Biochemist: The target is a bacterial Cu-Zn superoxide dismutase, with the sequence: MRPLLLLGVAAMLAGCASAPADRGPLSAEATLKDKDGKQVGVATLIETTEGVRLAVTGFRLPPGAHGLHIHAVGLCEPPEFTSAGAHFNPGGKQHGRMNPAGAHAGDLPNLVVAASGQGGLDITTKAITLSAGPNSVLDKPTALVVHANPDDDKTDPTGNSGGRIACGVITK

The starting minibinder is: GEEEEEEEAEELARAMAKQFLKFIKAARKRMKKDGDDPDKYRKDIEFLAQILRQFIKVLAEAQ

Co-folded model of the target and the binder:
Amino acid sequence: MRPLLLLGVAAMLAGCASAPADRGPLSAEATLKDKDGKQVGVATLIETTEGVRLAVTGFRLPPGAHGLHIHAVGLCEPPEFTSAGAHFNPGGKQHGRMNPAGAHAGDLPNLVVAASGQGGLDITTKAITLSAGPNSVLDKPTALVVHANPDDDKTDPTGNSGGRIACGVITK
Amino acid sequence: GEEEEEEEAEELARAMAKQFLKFIKAARKRMKKDGDDPDKYRKDIEFLAQILRQFIKVLAEAQ
């Protein structure tokens, strides 16, 4: 076991233990489940002055790039997850971060999954908030959804990302 | 059943550990690249701590 990893973990845990619990930044989470109810990922969200930082860990997912989006309705009813509704889009824009008429507030980079079935993402976006407001993903329940195919980042309404293979409600 | 749930929890824990190490490695690269900005180190460490708390919570629920 490397001393540096132990030191880093101990420092983080000690910091959390000593801080007032109610003074931390706003945070949220999602547990991603597939059609069969099995966990295939975890998402951690924290609001900072630079935007919302989002980390996603995926596992037991098909290899390749997968569209990843926040959807407007926080309901994850299998097997199709159509209950999650459309992409979160309070600004009334088209899909796609490369679309001049885009993007949806819920449009995120693809989750890239390795041959092992594991993937990760760590980004910051100013398109959403955890705090109250028109772009809040917590004021009304929303869901994080993984799609079968890559998002092309430009084609309305979904980037040709296909069906929904995993879903998790974003909760505080 | 119970055996399947235990195997799922162990697989989840291994996947989380592997990804957490990748997040740590990325944070160390940022620290090395960005020099001695203590506010950036603090923000990365705080986010890693939040990720770890979420992982522990999910693993506890998988039991």
């Amino acid at each position: 076991m490397r001393p540096l990893l132990l030191l880093g973990v101990a420092a983080m845990l000690a910091g959390c233990a000593s801080a007032p619990a109610d003074r931390g930044p706003l945070s949220a989470e999602a547990t991603l489940k597939d059609k069969d109810g099995k966990q295939v990922g975890v998402a951690t969200l924290i609001e900072t002055t630079e935007g919302v930082r989002l980390a996603v860990t995926g596992f037991r997912l098909p290899p390749g790039a997968h569209g990843l989006h926040i959807h407007a309705v926080g309901l994850c009813e299998p097997p199709e997850f159509t209950s999650a509704g459309a992409h979160f889009n309070p600004g009334g824009k088209q899909h796609g971060r490369m679309n001049p008429a885009g993007a949806h507030a819920g449009d995120l980079p693809n989750l890239v999954v390795a041959a092992s079935g594991q993937g990760g993402l760590d980004i910051t976006t100013k398109a959403i908030t955890l705090s109250a407001g028109p772009n809040s993903v917590l004021d009304k329940p929303t869901a994080l959804v993984v799609h079968a195919n890559p998002d092309d980042d430009k084609t309305d309404p979904t980037g040709n990302s296909g069906g929904r293979i995993a879903c998790g409600v974003i909760t505080k | 059943g119970e055996e399947e749930e235990e195997e799922e929890a162990e697989e989840l824990a291994r996947a989380m550990a592997k990804q957490f190490l990748k997040f740590i490695k990325a944070a160390r690269k940022r620290m090395k690249k960005d020099g001695d900005d203590p506010d950036k180190y603090r923000k990365d460490i705080e986010f890693l701590a939040q990720i770890l708390r979420q992982f522990i919570k999910v693993l506890a629920e998988a039991q």

Structural biologist: All the structures and effects we discuss come from computation, and none from experiment.

Biochemist: With the starting binder as the template, what does the mutation I51Q do?

Structural biologist: It is predicted to diminish binding severely. I51, in the binder's second helix, rests against T44 and A55 on the target's strands, and with glutamine there the binder can't be placed reliably. That small, largely nonpolar patch probably suits a hydrocarbon side chain better than an amide that needs hydrogen-bond partners.

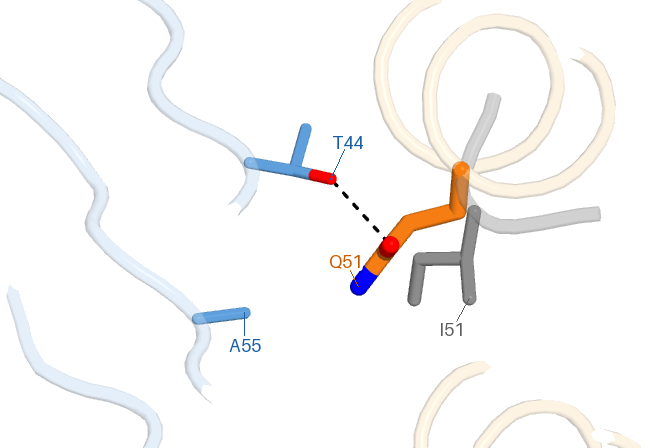
I51Q beside target T44 and A55, with the old side chain gray, the new one orange and target residues blue. These views use one predicted model apiece and draw its polar contacts as dashes; only those that persist from model to model count as bonds in the text.

Biochemist: What about E11A, in the first helix?

Structural biologist: Predicted affinity is essentially unchanged. E11 forms a salt bridge with R60 in a target loop, whereas alanine makes no lasting contact, and the binder settles a little differently. The bridge seems dispensable, as solvent-exposed ion pairs often are. We keep the template.

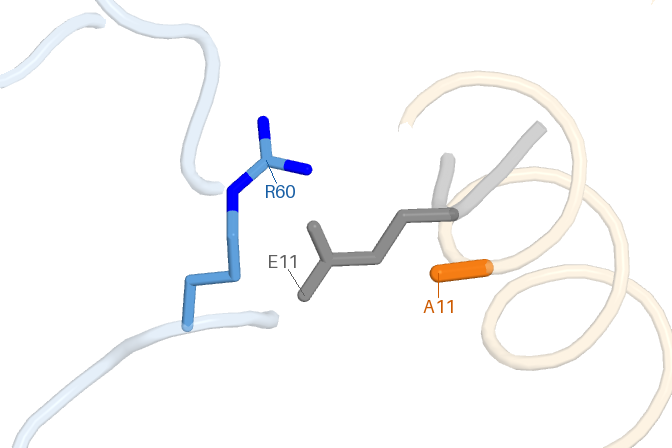
E11A with target R60.

Biochemist: And V58S, near the end of the second helix?

Structural biologist: Again, predicted binding stays about level. The valine leans on target V42, while the smaller, polar serine only grazes V42 and Q39. That hydrophobic contact apparently adds little here, and the template keeps its valine.

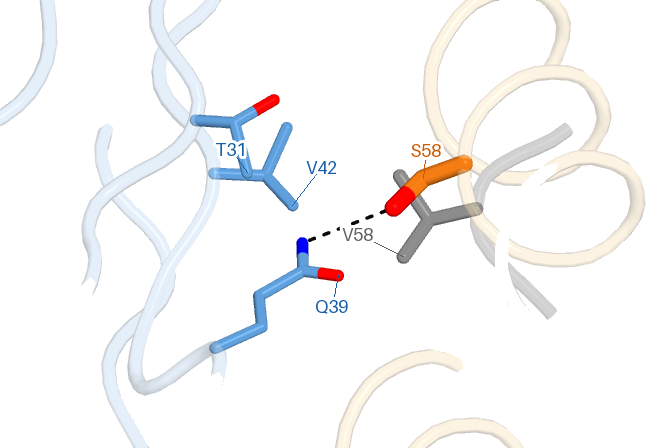
V58S with target T31, Q39 and V42.

Biochemist: How does L21F fare?

Structural biologist: Its predicted affinity is lower. Neither residue at this first-helix position touches the target consistently, so direct contacts don't explain the loss. The binder does move on the target, perhaps because the bulkier ring alters how its helices fit together.

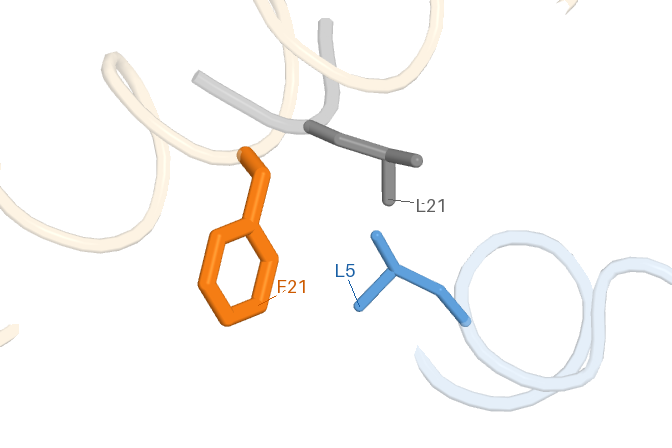
L21F with target L5.

Biochemist: What happens with E8D, R30L and F55N together?

Structural biologist: Predicted affinity drops sharply, and no trustworthy complex emerges. In the template's first helix, E8 has no regular partner and R30 lies near the target's similarly charged R53. F55, in the second, covers target V42 and T57. Trading that ring for a small amide is a plausible cause, but this mutant can't separate the three changes.

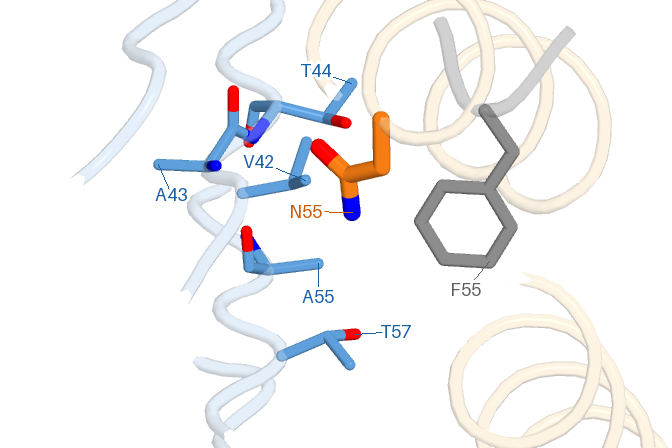
F55N, laid onto the template's pose, with target V42, T44, A55 and T57.

Biochemist: F20Y adds just a hydroxyl. What does it do?

Structural biologist: It is predicted to diminish binding greatly. F20, in the first helix, has no persistent contact with the target, yet the tyrosine mutant has no dependable docking position. The contacts offer no explanation, though the hydroxyl might be unwelcome in a tightly packed, nonpolar space.

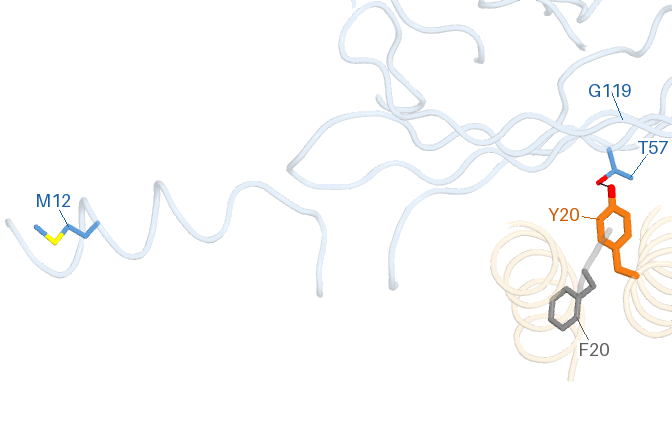
F20Y with target M12, T57 and G119.

Biochemist: And F23Q, a turn further along?

Structural biologist: Predicted affinity is far lower. F23 lies against target A55 and D122, and with glutamine the binding arrangement becomes uncertain. A flat ring can shield a strand surface from water, which a flexible, polar side chain probably does poorly.

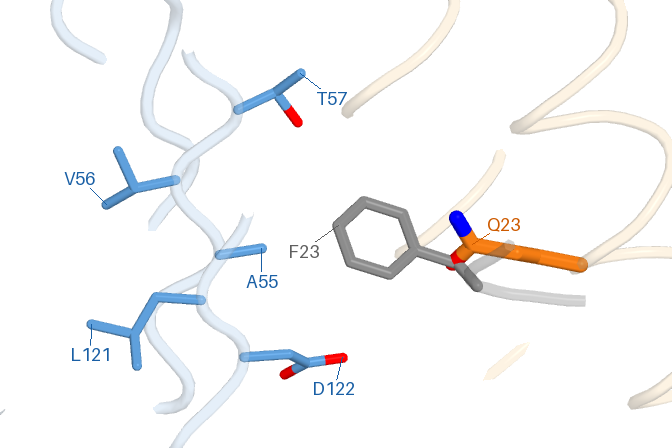
F23Q with target A55, T57, L121 and D122.

Biochemist: Back at position 58, what does V58L give?

Structural biologist: It is predicted to diminish binding. Leucine exchanges the valine's contact with target V42 for Q39 and F59. Elsewhere, binder A15 meets target Q118 and binder M16 meets F59. New contacts evidently don't guarantee a better fit. Since serine is tolerated, the longer side chain may sit awkwardly at this edge.

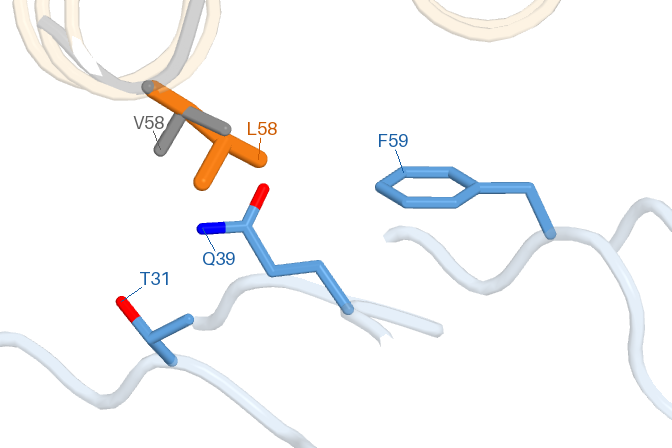
V58L, with the old binder laid onto the new pose, near target T31, Q39 and F59.

Biochemist: What is the result for F47M?

Structural biologist: A large fall in predicted affinity. F47, in the second helix, spreads across target I46, R53, L54 and A55, and the methionine mutant finds no convincing placement. Methionine is hydrophobic too, so the ring's breadth and rigidity may be what counts.

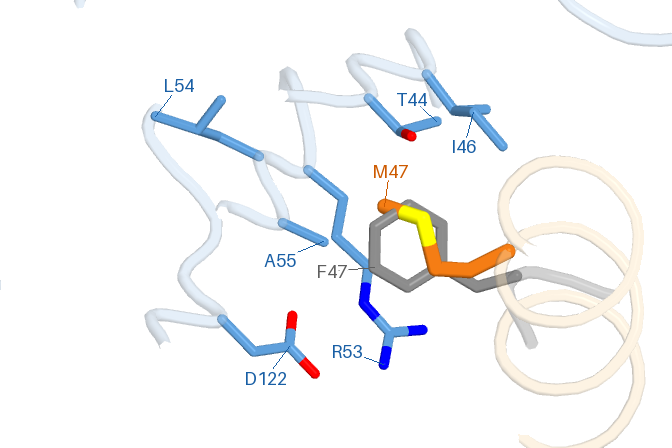
F47M with target I46, R53, L54 and A55.

Biochemist: How about combining E11K, L21M and Q50G?

Structural biologist: That mutant is predicted to diminish binding heavily, leaving its position on the target unresolved. Lysine puts a positive charge where E11 pairs with target R60. Glycine removes the side chain with which Q50 touches target T44, and may loosen the second helix. L21 has no regular target contact to lose. Any of the three could contribute.

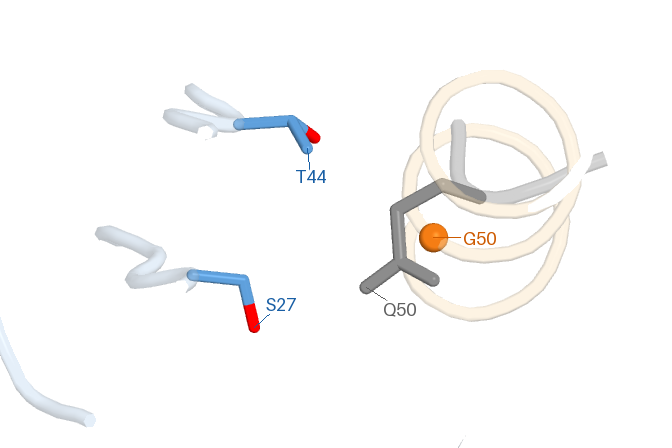
Q50G with target S27 and T44.

Biochemist: And F47L?

Structural biologist: Predicted affinity is again much lower, with no reliable complex. Leucine is nonpolar and favors helices, but it is shorter and not flat. It presumably can't cover the target surface from I46 to R53 and A55 as phenylalanine does.

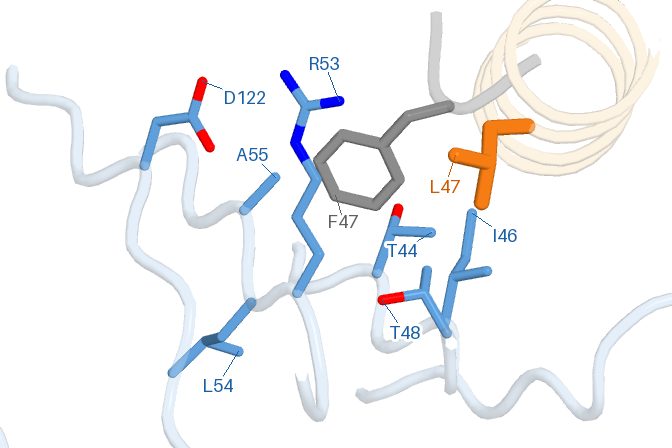
F47L with target I46, R53, L54 and A55.

Biochemist: What about a charge there, with F47D?

Structural biologist: This is also predicted to diminish binding drastically. Aspartate could in principle pair with target R53, but no credible docking appears. It gives up the ring's coverage and brings a charge toward target I46 and A55, where shedding water is likely to be costly.

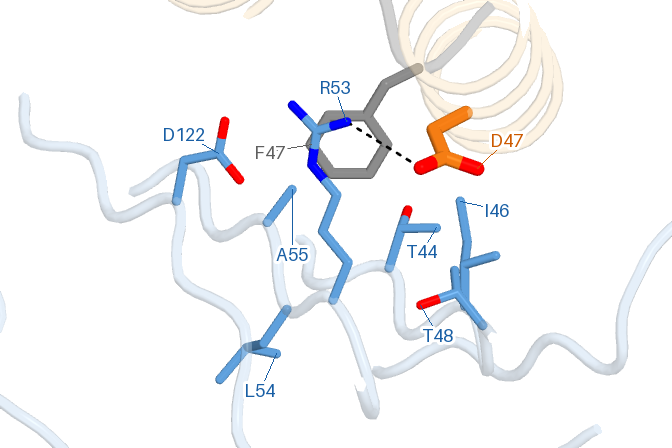
F47D with target I46, R53, A55 and D122.

Biochemist: What do E4A, R30H and L48I do as a set?

Structural biologist: Predicted affinity falls steeply, and the binder's placement is in doubt. Binder E4 and L48 have no consistent target partners, and histidine should ease any repulsion between binder R30 and target R53. The template's contacts therefore don't account for the result, and I can't assign it to one mutation.

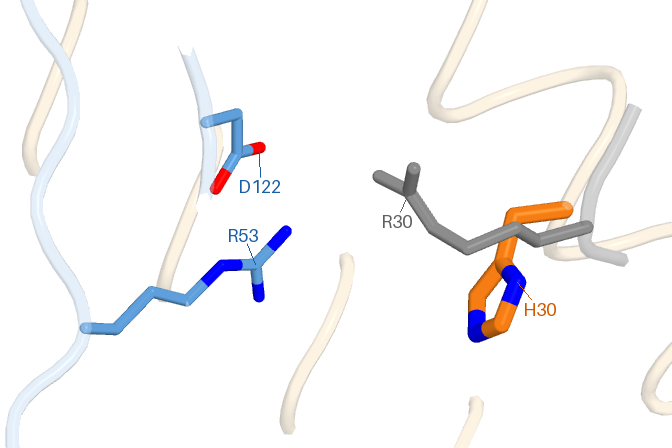
R30H, laid onto the template's pose, with target R53 and D122.

Biochemist: And A15T with Q19H and K43S?

Structural biologist: Predicted affinity is lower. In the first helix, A15 touches target F59, whereas threonine nestles against target Q118 and hydrogen-bonds to it. H19 keeps the glutamine's contact with target T57. In the second helix, K43 loses its salt bridge to target E50, and the serine only brushes target I46 and T48.

The binder also repositions: its K40 takes over E50 and its M16 reaches F59, but its I51 leaves target A55. The new contacts seem not to repay the losses, though no single mutation can be blamed.

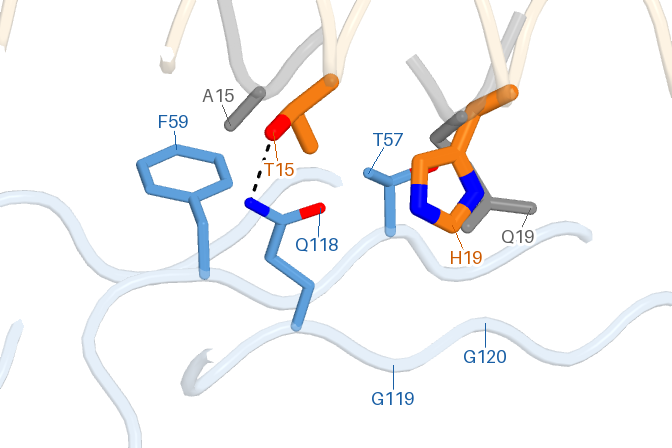
Q19H and A15T with target T57, F59 and Q118.

Biochemist: What about M16F, Q50K and Q54V?

Structural biologist: Together they are predicted to boost binding. In the first helix, M16 hardly reaches target V42, while phenylalanine lies against V42, T57 and F59. In the second, K50 keeps the glutamine's contact with target T44, extends along I46 and hydrogen-bonds to S27. V54 touches target E29 and T44, as Q54 does, with a compact nonpolar group. Binder K18 also gains contact with target Q118.

Fuller coverage of the strands is a reasonable explanation, but the credit belongs to the set. This mutant becomes the template.

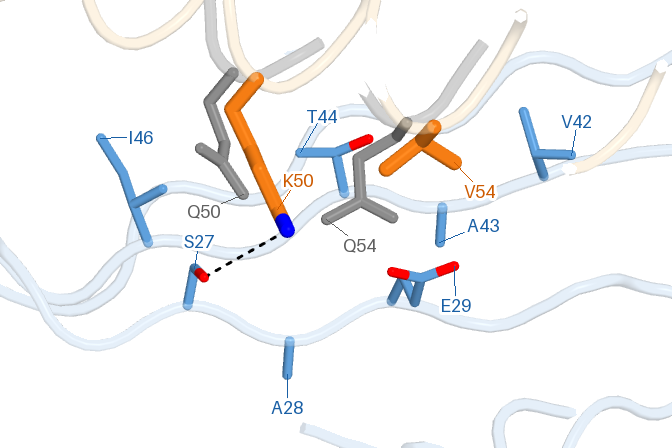
Q54V and Q50K with target S27, E29, T44 and I46.

Biochemist: On that template, what does R30N do?

Structural biologist: It is predicted to diminish binding substantially. Asparagine removes the positive charge near target R53 but makes no stable contact itself. Binder E8 gains a salt bridge to target R60, and binder A15 meets Q118. Meanwhile the binder's F16, K18 and F47 lose touch with the target's V42, Q118 and L54, respectively.

Arginine may help seat the binder despite the apparent repulsion, and asparagine is also a poorer helix former. Both earlier mutants that replace R30 fit this reading, though they carry other mutations.

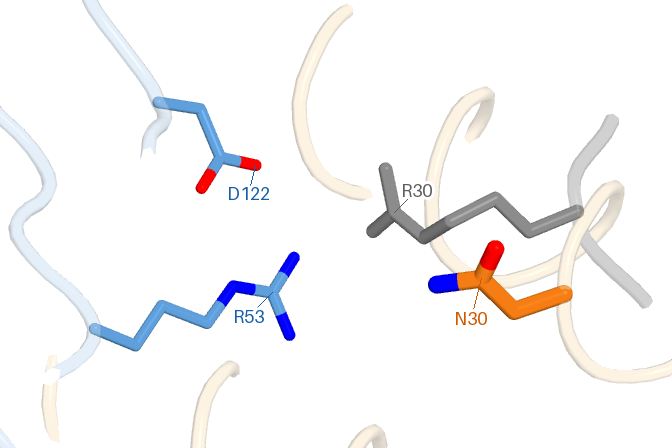
R30N with target R53 and D122.

Biochemist: What does V58S do in this background?

Structural biologist: Here predicted affinity is higher. In this template the valine only skims target T31, Q39 and V42, so there is little to lose, and serine makes a hydrogen bond to Q39 in a target loop. The same mutation is neutral in the starting binder, which suggests its value depends on how the neighboring residues seat the helix. S58 joins the template.

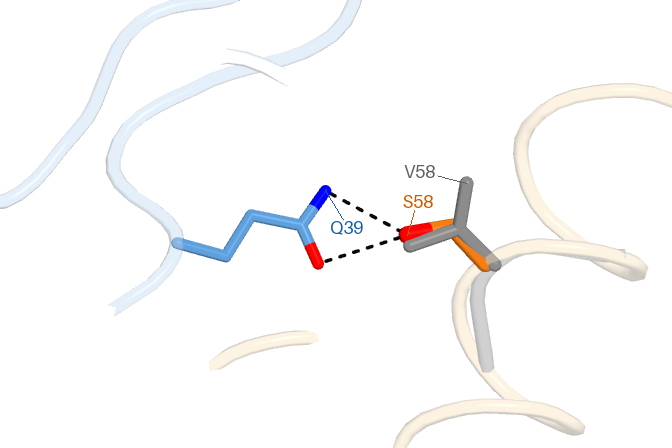
V58S, with the old binder laid onto the new pose, beside target Q39.

Biochemist: And E11Y?

Structural biologist: That mutation is predicted to boost binding. E11 touches target R60 and forms a salt bridge with it. Tyrosine gives up the bridge but lies against both R60 and F59, and binder V54 gains contact with target V42. Since alanine earlier shows little effect from losing the charge, the benefit probably comes from the ring, which suits both an aromatic neighbor and arginine's flat end. The template now carries Y11.

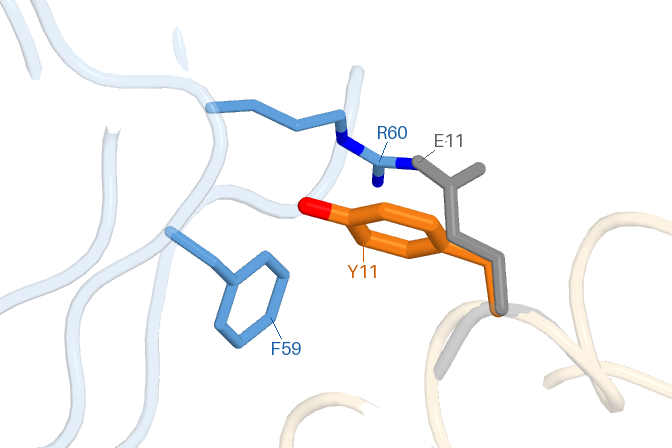
E11Y, with the old binder laid onto the new pose, beside target F59 and R60.

Biochemist: What happens with K18S, R42G and F47Q?

Structural biologist: Predicted affinity is far lower, and the complex can't be modelled with assurance. In the template, K18 only grazes target Q118 and R42 has no regular partner, while F47 spans target T44, I46, R53, L54 and A55. Given the single mutants at 47, losing the ring is the likeliest cause, although glycine could also weaken the second helix. The template stays.

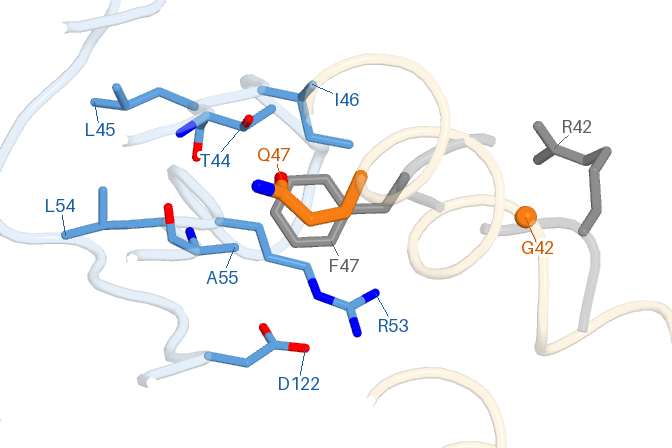
F47Q and R42G, laid onto the template's pose, with target T44, I46, R53, L54 and A55.

Biochemist: Which design is best overall?

Structural biologist: The template carrying E11Y, M16F, Q50K, Q54V and V58S. Its predicted affinity is far higher than the starting binder's, and its interface is modelled with confidence. Its sequence is: GEEEEEEEAEYLARAFAKQFLKFIKAARKRMKKDGDDPDKYRKDIEFLAKILRVFIKSLAEAQ

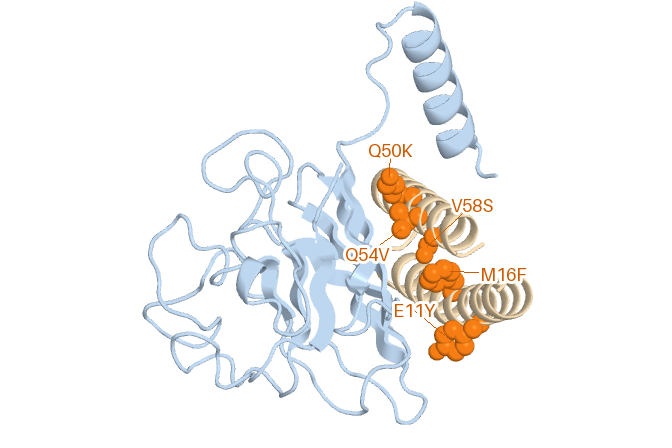
The whole final complex, with the target pale blue, the binder pale orange and side chains that differ from the start as orange spheres.

Biochemist: So what does this target want from a binder?

Structural biologist: The predictions favor two helices laying nonpolar side chains across its strands. The clearest needs are phenylalanine at binder 47, over target I46 and R53 to A55, phenylalanine at 23, against A55 and D122, and a hydrophobic residue like isoleucine at 51, on T44 and A55. Binder F16 and F55 cover the area around target V42, with V54 and K50 nearby, though these four are only changed in combinations.

At the edges, the predictions favor an aromatic ring at binder 11, against target F59 and R60, and, in the improved background, a small hydrogen-bonding residue at 58 for target Q39. They also favor keeping binder R30, which in the final model forms a salt bridge with target D122 despite lying near R53.

They disfavor polar replacements at binder 23, 47 and 51, methionine or leucine at 47, and leucine at 58. They also argue against tyrosine at 20 and phenylalanine at 21, even though neither position contacts the target consistently.